Mutating a nanobody against a DUF1636 domain-containing protein

The target, a DUF1636 domain-containing protein from Rhodospirillales: MTHTLFVCTTCKRGPTEAPLGPGLIDDLADAGLPADFQVIGTACMSNCTRPLSVALSAPGKATYMLAEIDPAEDRAALVELAQIYAAKPDGQTKLLERPKAIRRKIIGRIPAQPS

The starting nanobody: EVQLLESGGGLVQAGDSLRLSCAASGRTSSTDVRGWFRQAPGKEREFVAAIWWDVGYTYYADSVKGRFTISRDNAKNTVYLQMNSLKPEDTAIYYCAARDRTYSGRVHRPGGYNYWGQGTQVTVSS

In silico complex, binder last:
Amino acid sequence: MTHTLFVCTTCKRGPTEAPLGPGLIDDLADAGLPADFQVIGTACMSNCTRPLSVALSAPGKATYMLAEIDPAEDRAALVELAQIYAAKPDGQTKLLERPKAIRRKIIGRIPAQPS
Amino acid sequence: EVQLLESGGGLVQAGDSLRLSCAASGRTSSTDVRGWFRQAPGKEREFVAAIWWDVGYTYYADSVKGRFTISRDNAKNTVYLQMNSLKPEDTAIYYCAARDRTYSGRVHRPGGYNYWGQGTQVTVSS
Repeated sequence: MTHTLFVCTTCKRGPTEAPLGPGLIDDLADAGLPADFQVIGTACMSNCTRPLSVALSAPGKATYMLAEIDPAEDRAALVELAQIYAAKPDGQTKLLERPKAIRRKIIGRIPAQPS
Repeated sequence: EVQLLESGGGLVQAGDSLRLSCAASGRTSSTDVRGWFRQAPGKEREFVAAIWWDVGYTYYADSVKGRFTISRDNAKNTVYLQMNSLKPEDTAIYYCAARDRTYSGRVHRPGGYNYWGQGTQVTVSS
């Protein structure tokens, strides 16, 4: 089973600013994500006003949408969340299991599709 | 799978400019980064420049910043390296590289890329 961390590649803090996503994707390459995680850059996840958008997804698991991710300050917390998510059969996490730094940055959850 | 074909290498004099091209074919939509590396005789392959295909965001090695420009032509599926103010130390075989979206690795390291061209020679005489 392949877990995916989606990172928006078009999110910017302003129209003349560099996009935030490419640097995060590059830094995650050696940040200690679980071996069954891949990081995929994707254009626009419809949260351009709350950069940076990130999502966690896997077959048979809930999908989490996050917003306002700071590529430097939140990187370690994203890795921790990915580890917790990977260990859950349905991907569902309890509030207190989630790293403090990003608890309020989860803006949506899509339940796992029925099999 | 992706095939990469470099062109535009040659012999030039110090201070000259040269433009390299790298045309990609095959399943190119599966790739997210294109890069240029170079290898001088007796040296390790080193990073030159990279571009994130979809957004146009670029990275450069410190040794080429301000002199080299990486760019792309979406319609031709081609990445370019414009090399200005060339120096003898820029003499090398220049390699085009591409990375699958699912491939892991740093953009500035050869291990971050899973498709490679055969290289084009650039020689800068003093």

The site on the target centred on a helical stretch containing Pro22, Ile25, Ala29 and the acidic Asp26, Asp27 and Asp30. Nearby lay a strand running from Gln38 to Gly41 and the loop residues Thr9, Thr10, Ala18 and Pro19.

All structures and effects here came from comparing computer predictions, and none was measured. Numbering is sequential along each chain, with no antibody scheme applied. Every mutation was in the nanobody, and each variant was built on and compared with the working design, meaning the best one up to that point.

1. Thr102Phe replaced a small CDR3 residue that lay against the target's Gln38. Predicted affinity fell. The variant could not be placed reliably on the target, so any explanation is tentative, but the ring may have been hard to accommodate in this version of the interface.

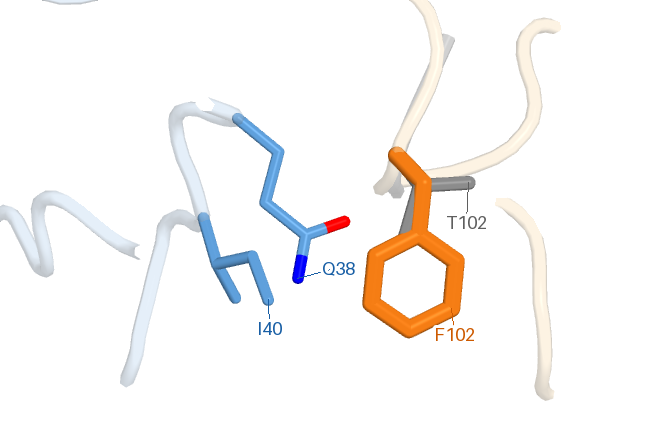
Thr102Phe near Gln38 and Ile40, with the old side chain gray, the new one orange and target residues blue. Each close-up shows one of several predicted models, with close polar atoms joined by dashes; only those that persist from model to model count as bonds in the text.

2. Trp52Tyr, Val55Leu and Arg106Lys came together. In CDR2, Trp52 had covered the target's Pro22 and Ile25, and Val55 its Thr9 and Thr10. In CDR3, Arg106 had formed salt bridges with Asp26, Asp27 and Asp30. Predicted affinity dropped sharply, and no dependable pose emerged. Tyrosine offers less surface than tryptophan, and lysine cannot spread hydrogen bonds as widely as arginine, so several contacts may have suffered.

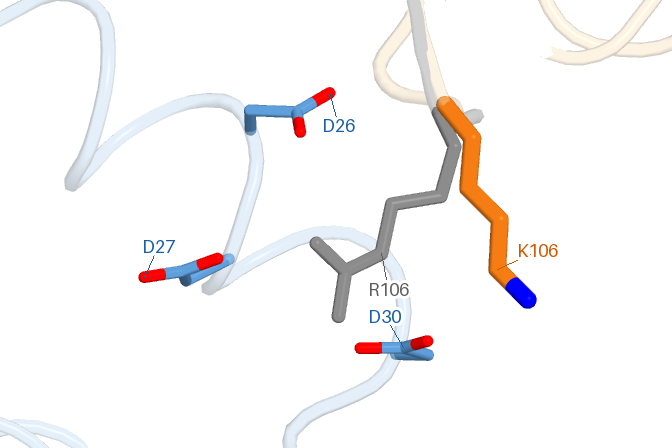
Arg106Lys, overlaid on the earlier pose, with the target's Asp26, Asp27 and Asp30.

3. Val55Ile added one carbon to the side chain resting on the target's Thr9 and Thr10. Predicted affinity rose, and this became the working design. Ile55 kept only the Thr9 contact, so the contacts do not explain the gain. Possibly the longer side chain, still beta-branched, fitted that loop more snugly.

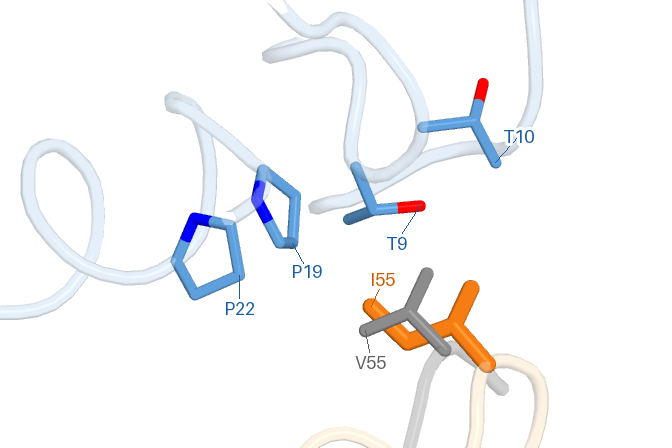
Val55Ile beside the target's Thr9, Thr10, Pro19 and Pro22.

4. Next came Tyr59Phe, Val107Ser and Arg109Pro. Tyr59 had grazed the target's Pro22, Val107 had hydrogen-bonded to Asp26 through its backbone, and Arg109 had paired with Asp30. The result was a large fall in predicted affinity, with no clear binding mode. Proline is a plausible suspect, since it removes the charge and constrains the loop, but it was not tested alone.

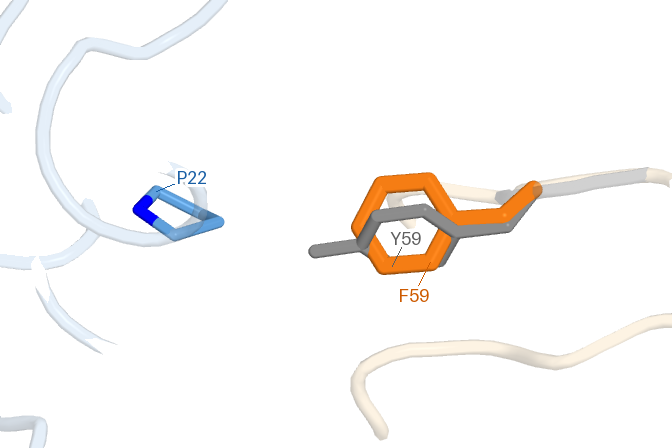
Tyr59Phe, superimposed on the earlier pose, near the target's Pro22.

5. Tyr57Asn, Tyr59Arg and Gly105Asp altered a ring lying on the target's Pro19 and Pro22, a second ring just reaching Pro22, and a glycine skimming Asp26 and Ala29. Predicted affinity fell steeply, and the placement became uncertain. Aromatic rings stack well on prolines, which asparagine cannot reproduce, and Asp105 may also have been repelled by the acidic helix.

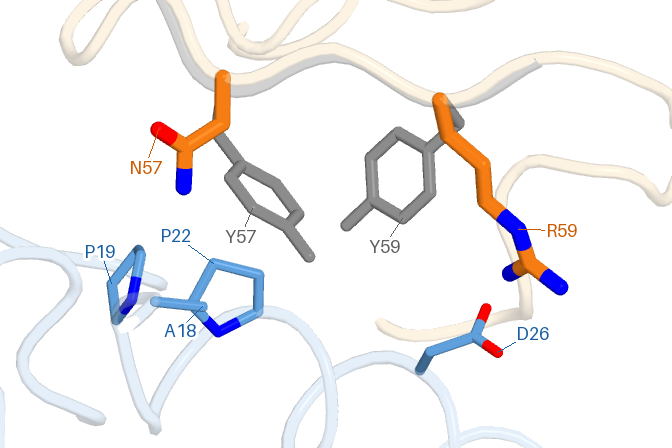
Tyr57Asn and Tyr59Arg on the earlier pose, with the target's Ala18, Pro19, Pro22 and Asp26.

6. This variant combined Ile55Met, Arg101Lys and Ser104Asn. Ile55 had sat against the target's Thr9, while Arg101 had only brushed Val39 and Ile40, and Ser104 had brushed Ala29. Predicted affinity was far lower, and the complex was poorly defined. Flexible methionine may have fitted less well than isoleucine, though either CDR3 mutation could have contributed.

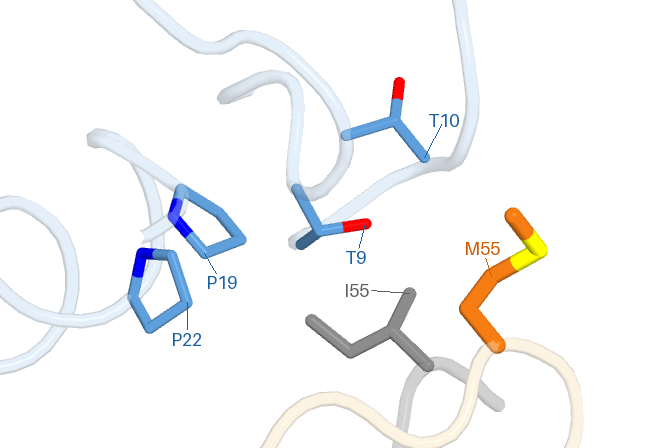
Ile55Met with the target's Thr9, Thr10, Pro19 and Pro22.

7. Ile55Phe and Arg106His changed the residues meeting the target's Thr9 and its three helix aspartates, respectively. A heavy loss of predicted affinity followed, without a trustworthy pose. Histidine is shorter than arginine and mostly neutral, so it probably could not replace the salt bridges, and phenylalanine may have been too bulky.

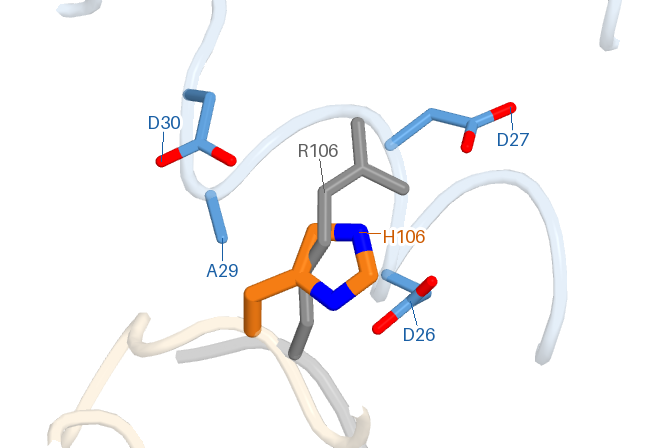
Arg106His facing the target's Asp26, Asp27, Ala29 and Asp30.

8. Ile55Arg, Thr102Asn and Arg109Leu replaced the partners of the target's Thr9, Gln38 and Asp30, in that order. Predicted affinity plunged, and no convincing arrangement was found. Putting a charge at a packing position while removing one opposite an aspartate could have hurt on both sides.

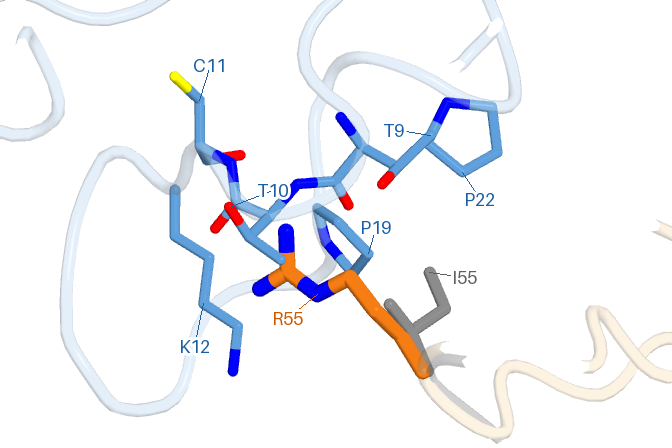
Ile55Arg, laid over the earlier pose, near the target's Thr9 to Lys12, Pro19 and Pro22.

9. With Ile55Ala, Ser104Ile and Arg106Ile, the affected contacts were the packing on the target's Thr9, a light touch on Ala29, and the salt bridges to the aspartates. Predicted affinity fell a long way, leaving the orientation unresolved. Alanine has little surface to pack with, and isoleucine cannot balance negative charge, so either could account for the loss.

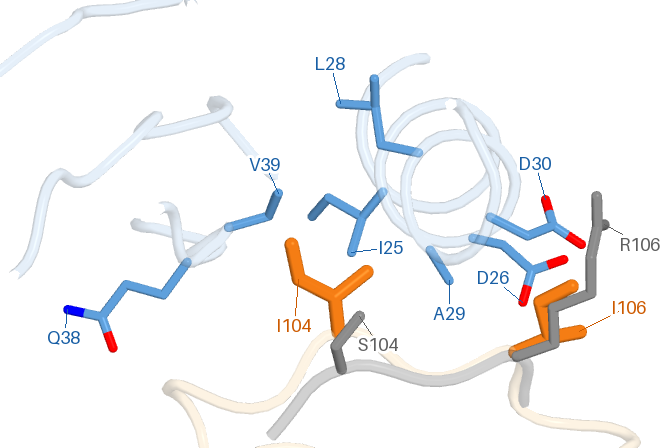
Arg106Ile and Ser104Ile on the earlier pose, near target residues including Asp26, Ala29, Asp30 and Gln38.

10. Arg99Gly removed a CDR3 side chain that made only marginal contact with the target's Ile25. Predicted affinity fell sharply, and there was no reliable pose. So slight a contact does not explain this. Arg99 may have supported the loop's shape or supplied useful positive charge near the acidic helix, and glycine would also make the backbone more flexible.

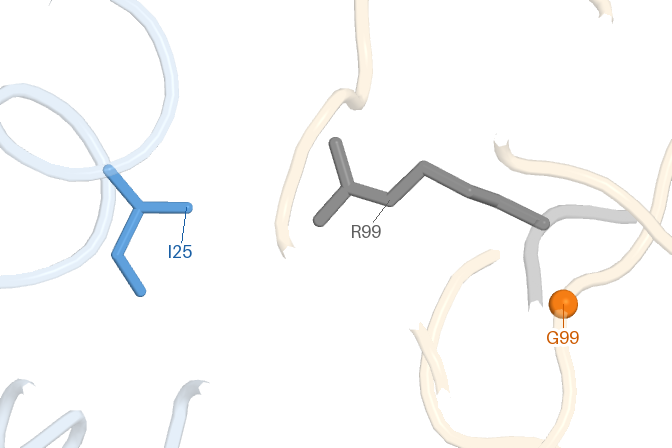
Arg99Gly near the target's Ile25.

11. Thr102Phe was tried again, now with Ile55 present, at the position resting on the target's Gln38. Predicted affinity fell. This time a pose was obtained, with the ring against both Gln38 and Ile40. The extra hydrophobic contact was evidently not enough, perhaps because fitting the ring carried a cost elsewhere.

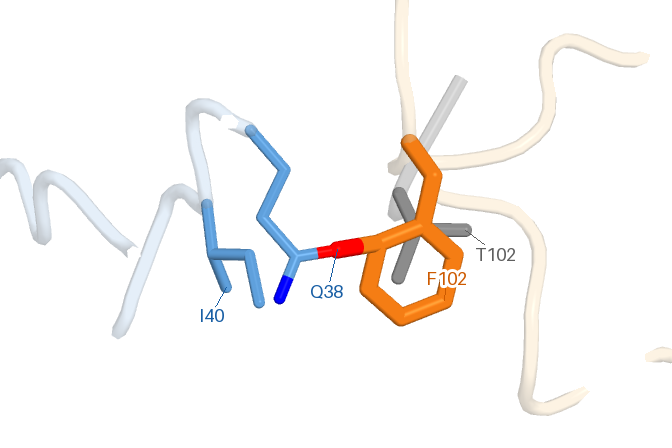
Thr102Phe beside Gln38 and Ile40 of the target.

12. Tyr59Leu, Thr102Phe and Val107Ser were combined. The old residues had provided a glancing contact with the target's Pro22, packing on Gln38 and a backbone hydrogen bond to Asp26. Predicted affinity rose, and all three mutations entered the working design. Leu59 had no consistent target contact, Phe102 lay on Gln38 and Ile40, and Ser107 kept the backbone bond while adding a second hydrogen bond to Asp26. The nanobody's Arg99 took over the Asp26 salt bridge from Arg106, and Tyr57 picked up the target's Ala18. Better pairing around Asp26 is a reasonable explanation, but the gain belongs to the combination: Phe102 had lowered predicted affinity alone, and Ser107 had been part of the large fall in variant 4.

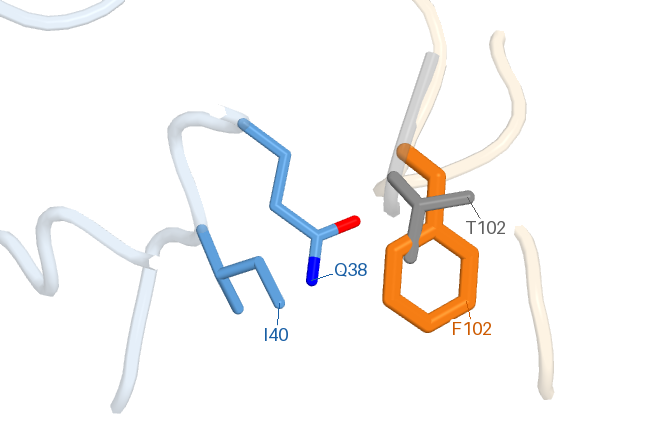
Thr102Phe in the triple variant, with the target's Gln38 and Ile40.

13. Trp52Phe, Arg101Lys and Gly105Thr followed. Trp52 had covered the target's Pro22 and Ile25, Arg101 by now hydrogen-bonded to the backbone of Gly41, and Gly105 lay just within reach of Asp26 and Ala29. Predicted affinity suffered a large drop, with the docking left in doubt. A smaller ring, a shorter basic side chain and added bulk next to the helix were all plausible causes.

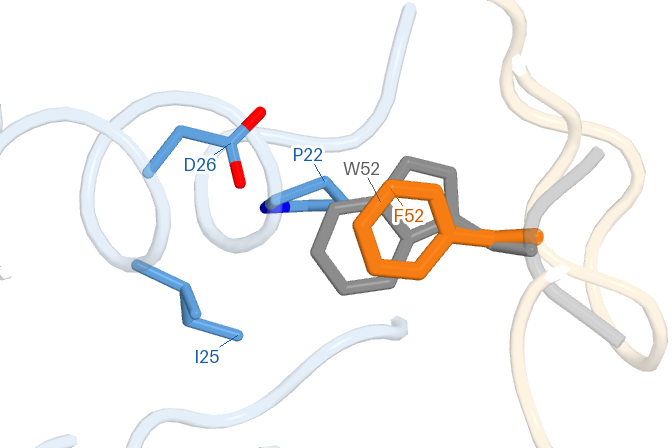
Trp52Phe with the target's Pro22, Ile25 and Asp26.

14. Thr31Ile and Asp32Glu changed two CDR1 residues, neither of which had made lasting contact with the target. Predicted affinity rose, and the working design took on both. Ile31 still had no regular partner, the longer Glu32 just reached the target's Ile25 and Gly41, and Phe102 lost its Gln38 contact. These small shifts do not explain the gain, which may have come indirectly through loop shape.

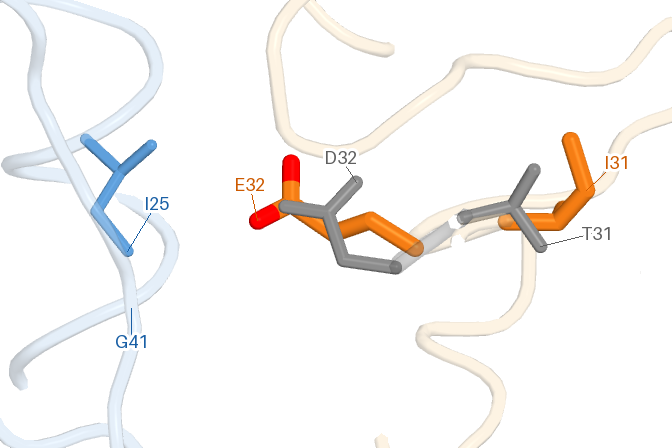
Asp32Glu and Thr31Ile near the target's Ile25 and Gly41.

15. Ile55Thr, Arg101Asn and Arg106Tyr replaced residues that had packed on the target's Thr9, bonded to the Gly41 backbone, and formed salt bridges with Asp27 and Asp30. Predicted affinity came out much lower, and no firm pose remained. Losing two positive charges against an acidic site probably mattered, though the smaller, more polar Thr55 may have contributed.

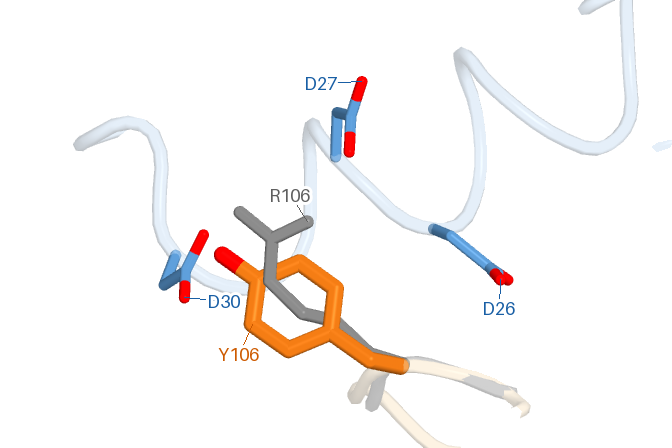
Arg106Tyr, overlaid on the earlier pose, with the target's Asp26, Asp27 and Asp30.

16. Ser104Asn and Ser107Tyr enlarged two CDR3 serines, the first barely reaching the target's Ala29 and the second bonded twice to Asp26. Predicted affinity fell heavily, and the binding mode was uncertain. Tyrosine likely could not put its hydroxyl where serine's had been and may have crowded the helix. Asn104, also present in variant 6, could share the blame.

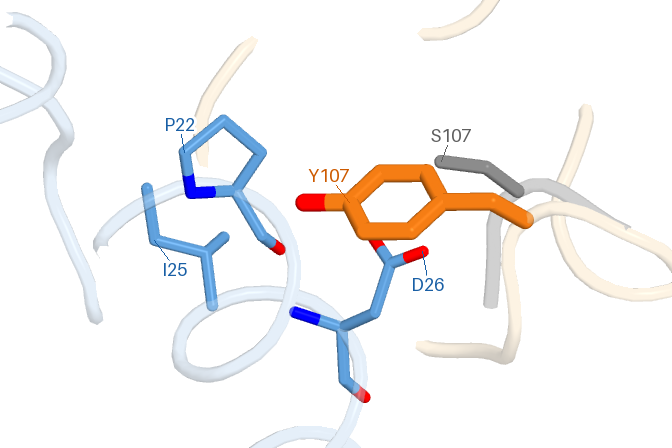
Ser107Tyr near the target's Pro22, Ile25 and Asp26.

The best design overall was variant 14, carrying Thr31Ile, Asp32Glu, Val55Ile, Tyr59Leu, Thr102Phe and Val107Ser. Its predicted affinity was far above that of the start, although the modelled interface was only moderately confident.

Its sequence: EVQLLESGGGLVQAGDSLRLSCAASGRTSSIEVRGWFRQAPGKEREFVAAIWWDIGYTLYADSVKGRFTISRDNAKNTVYLQMNSLKPEDTAIYYCAARDRFYSGRSHRPGGYNYWGQGTQVTVSS

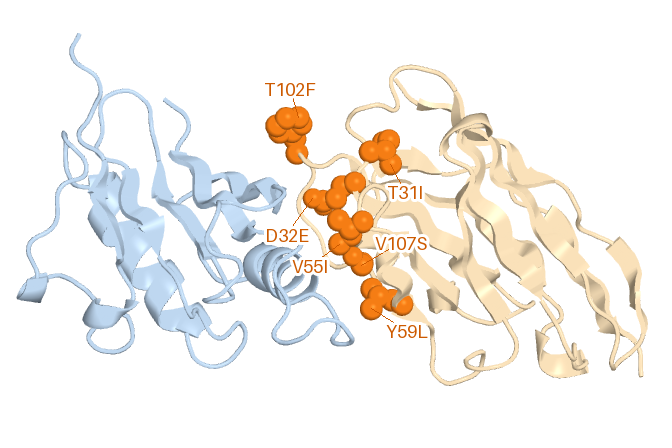
The final complex, with the target pale blue, the nanobody pale orange and the side chains changed from the start as orange spheres.

Taken together, the predictions favored a CDR3 that met the acidic helix with arginines and a small hydrogen-bond donor: Arg106 on the target's Asp27 and Asp30, and Arg99 and Ser107 on Asp26. Along the target's strand, Arg101 bonded to the Gly41 backbone and Phe102 covered Ile40, though that ring was favored only alongside other mutations. In CDR2, the preference was for large aromatics, with Trp52 on the target's Pro22 and Ile25 and Tyr57 on Ala18, Pro19 and Pro22, plus a medium-sized, branched Ile55 against Thr9.

The predictions argued against replacing the CDR3 arginines, even with lysine, shrinking the rings at 52 and 57, or enlarging positions 104, 105 and 107 beside the helix. Most of those warnings came from combined mutations. The firmest single-position lessons were to prefer isoleucine over valine at 55 and to avoid glycine in place of Arg99.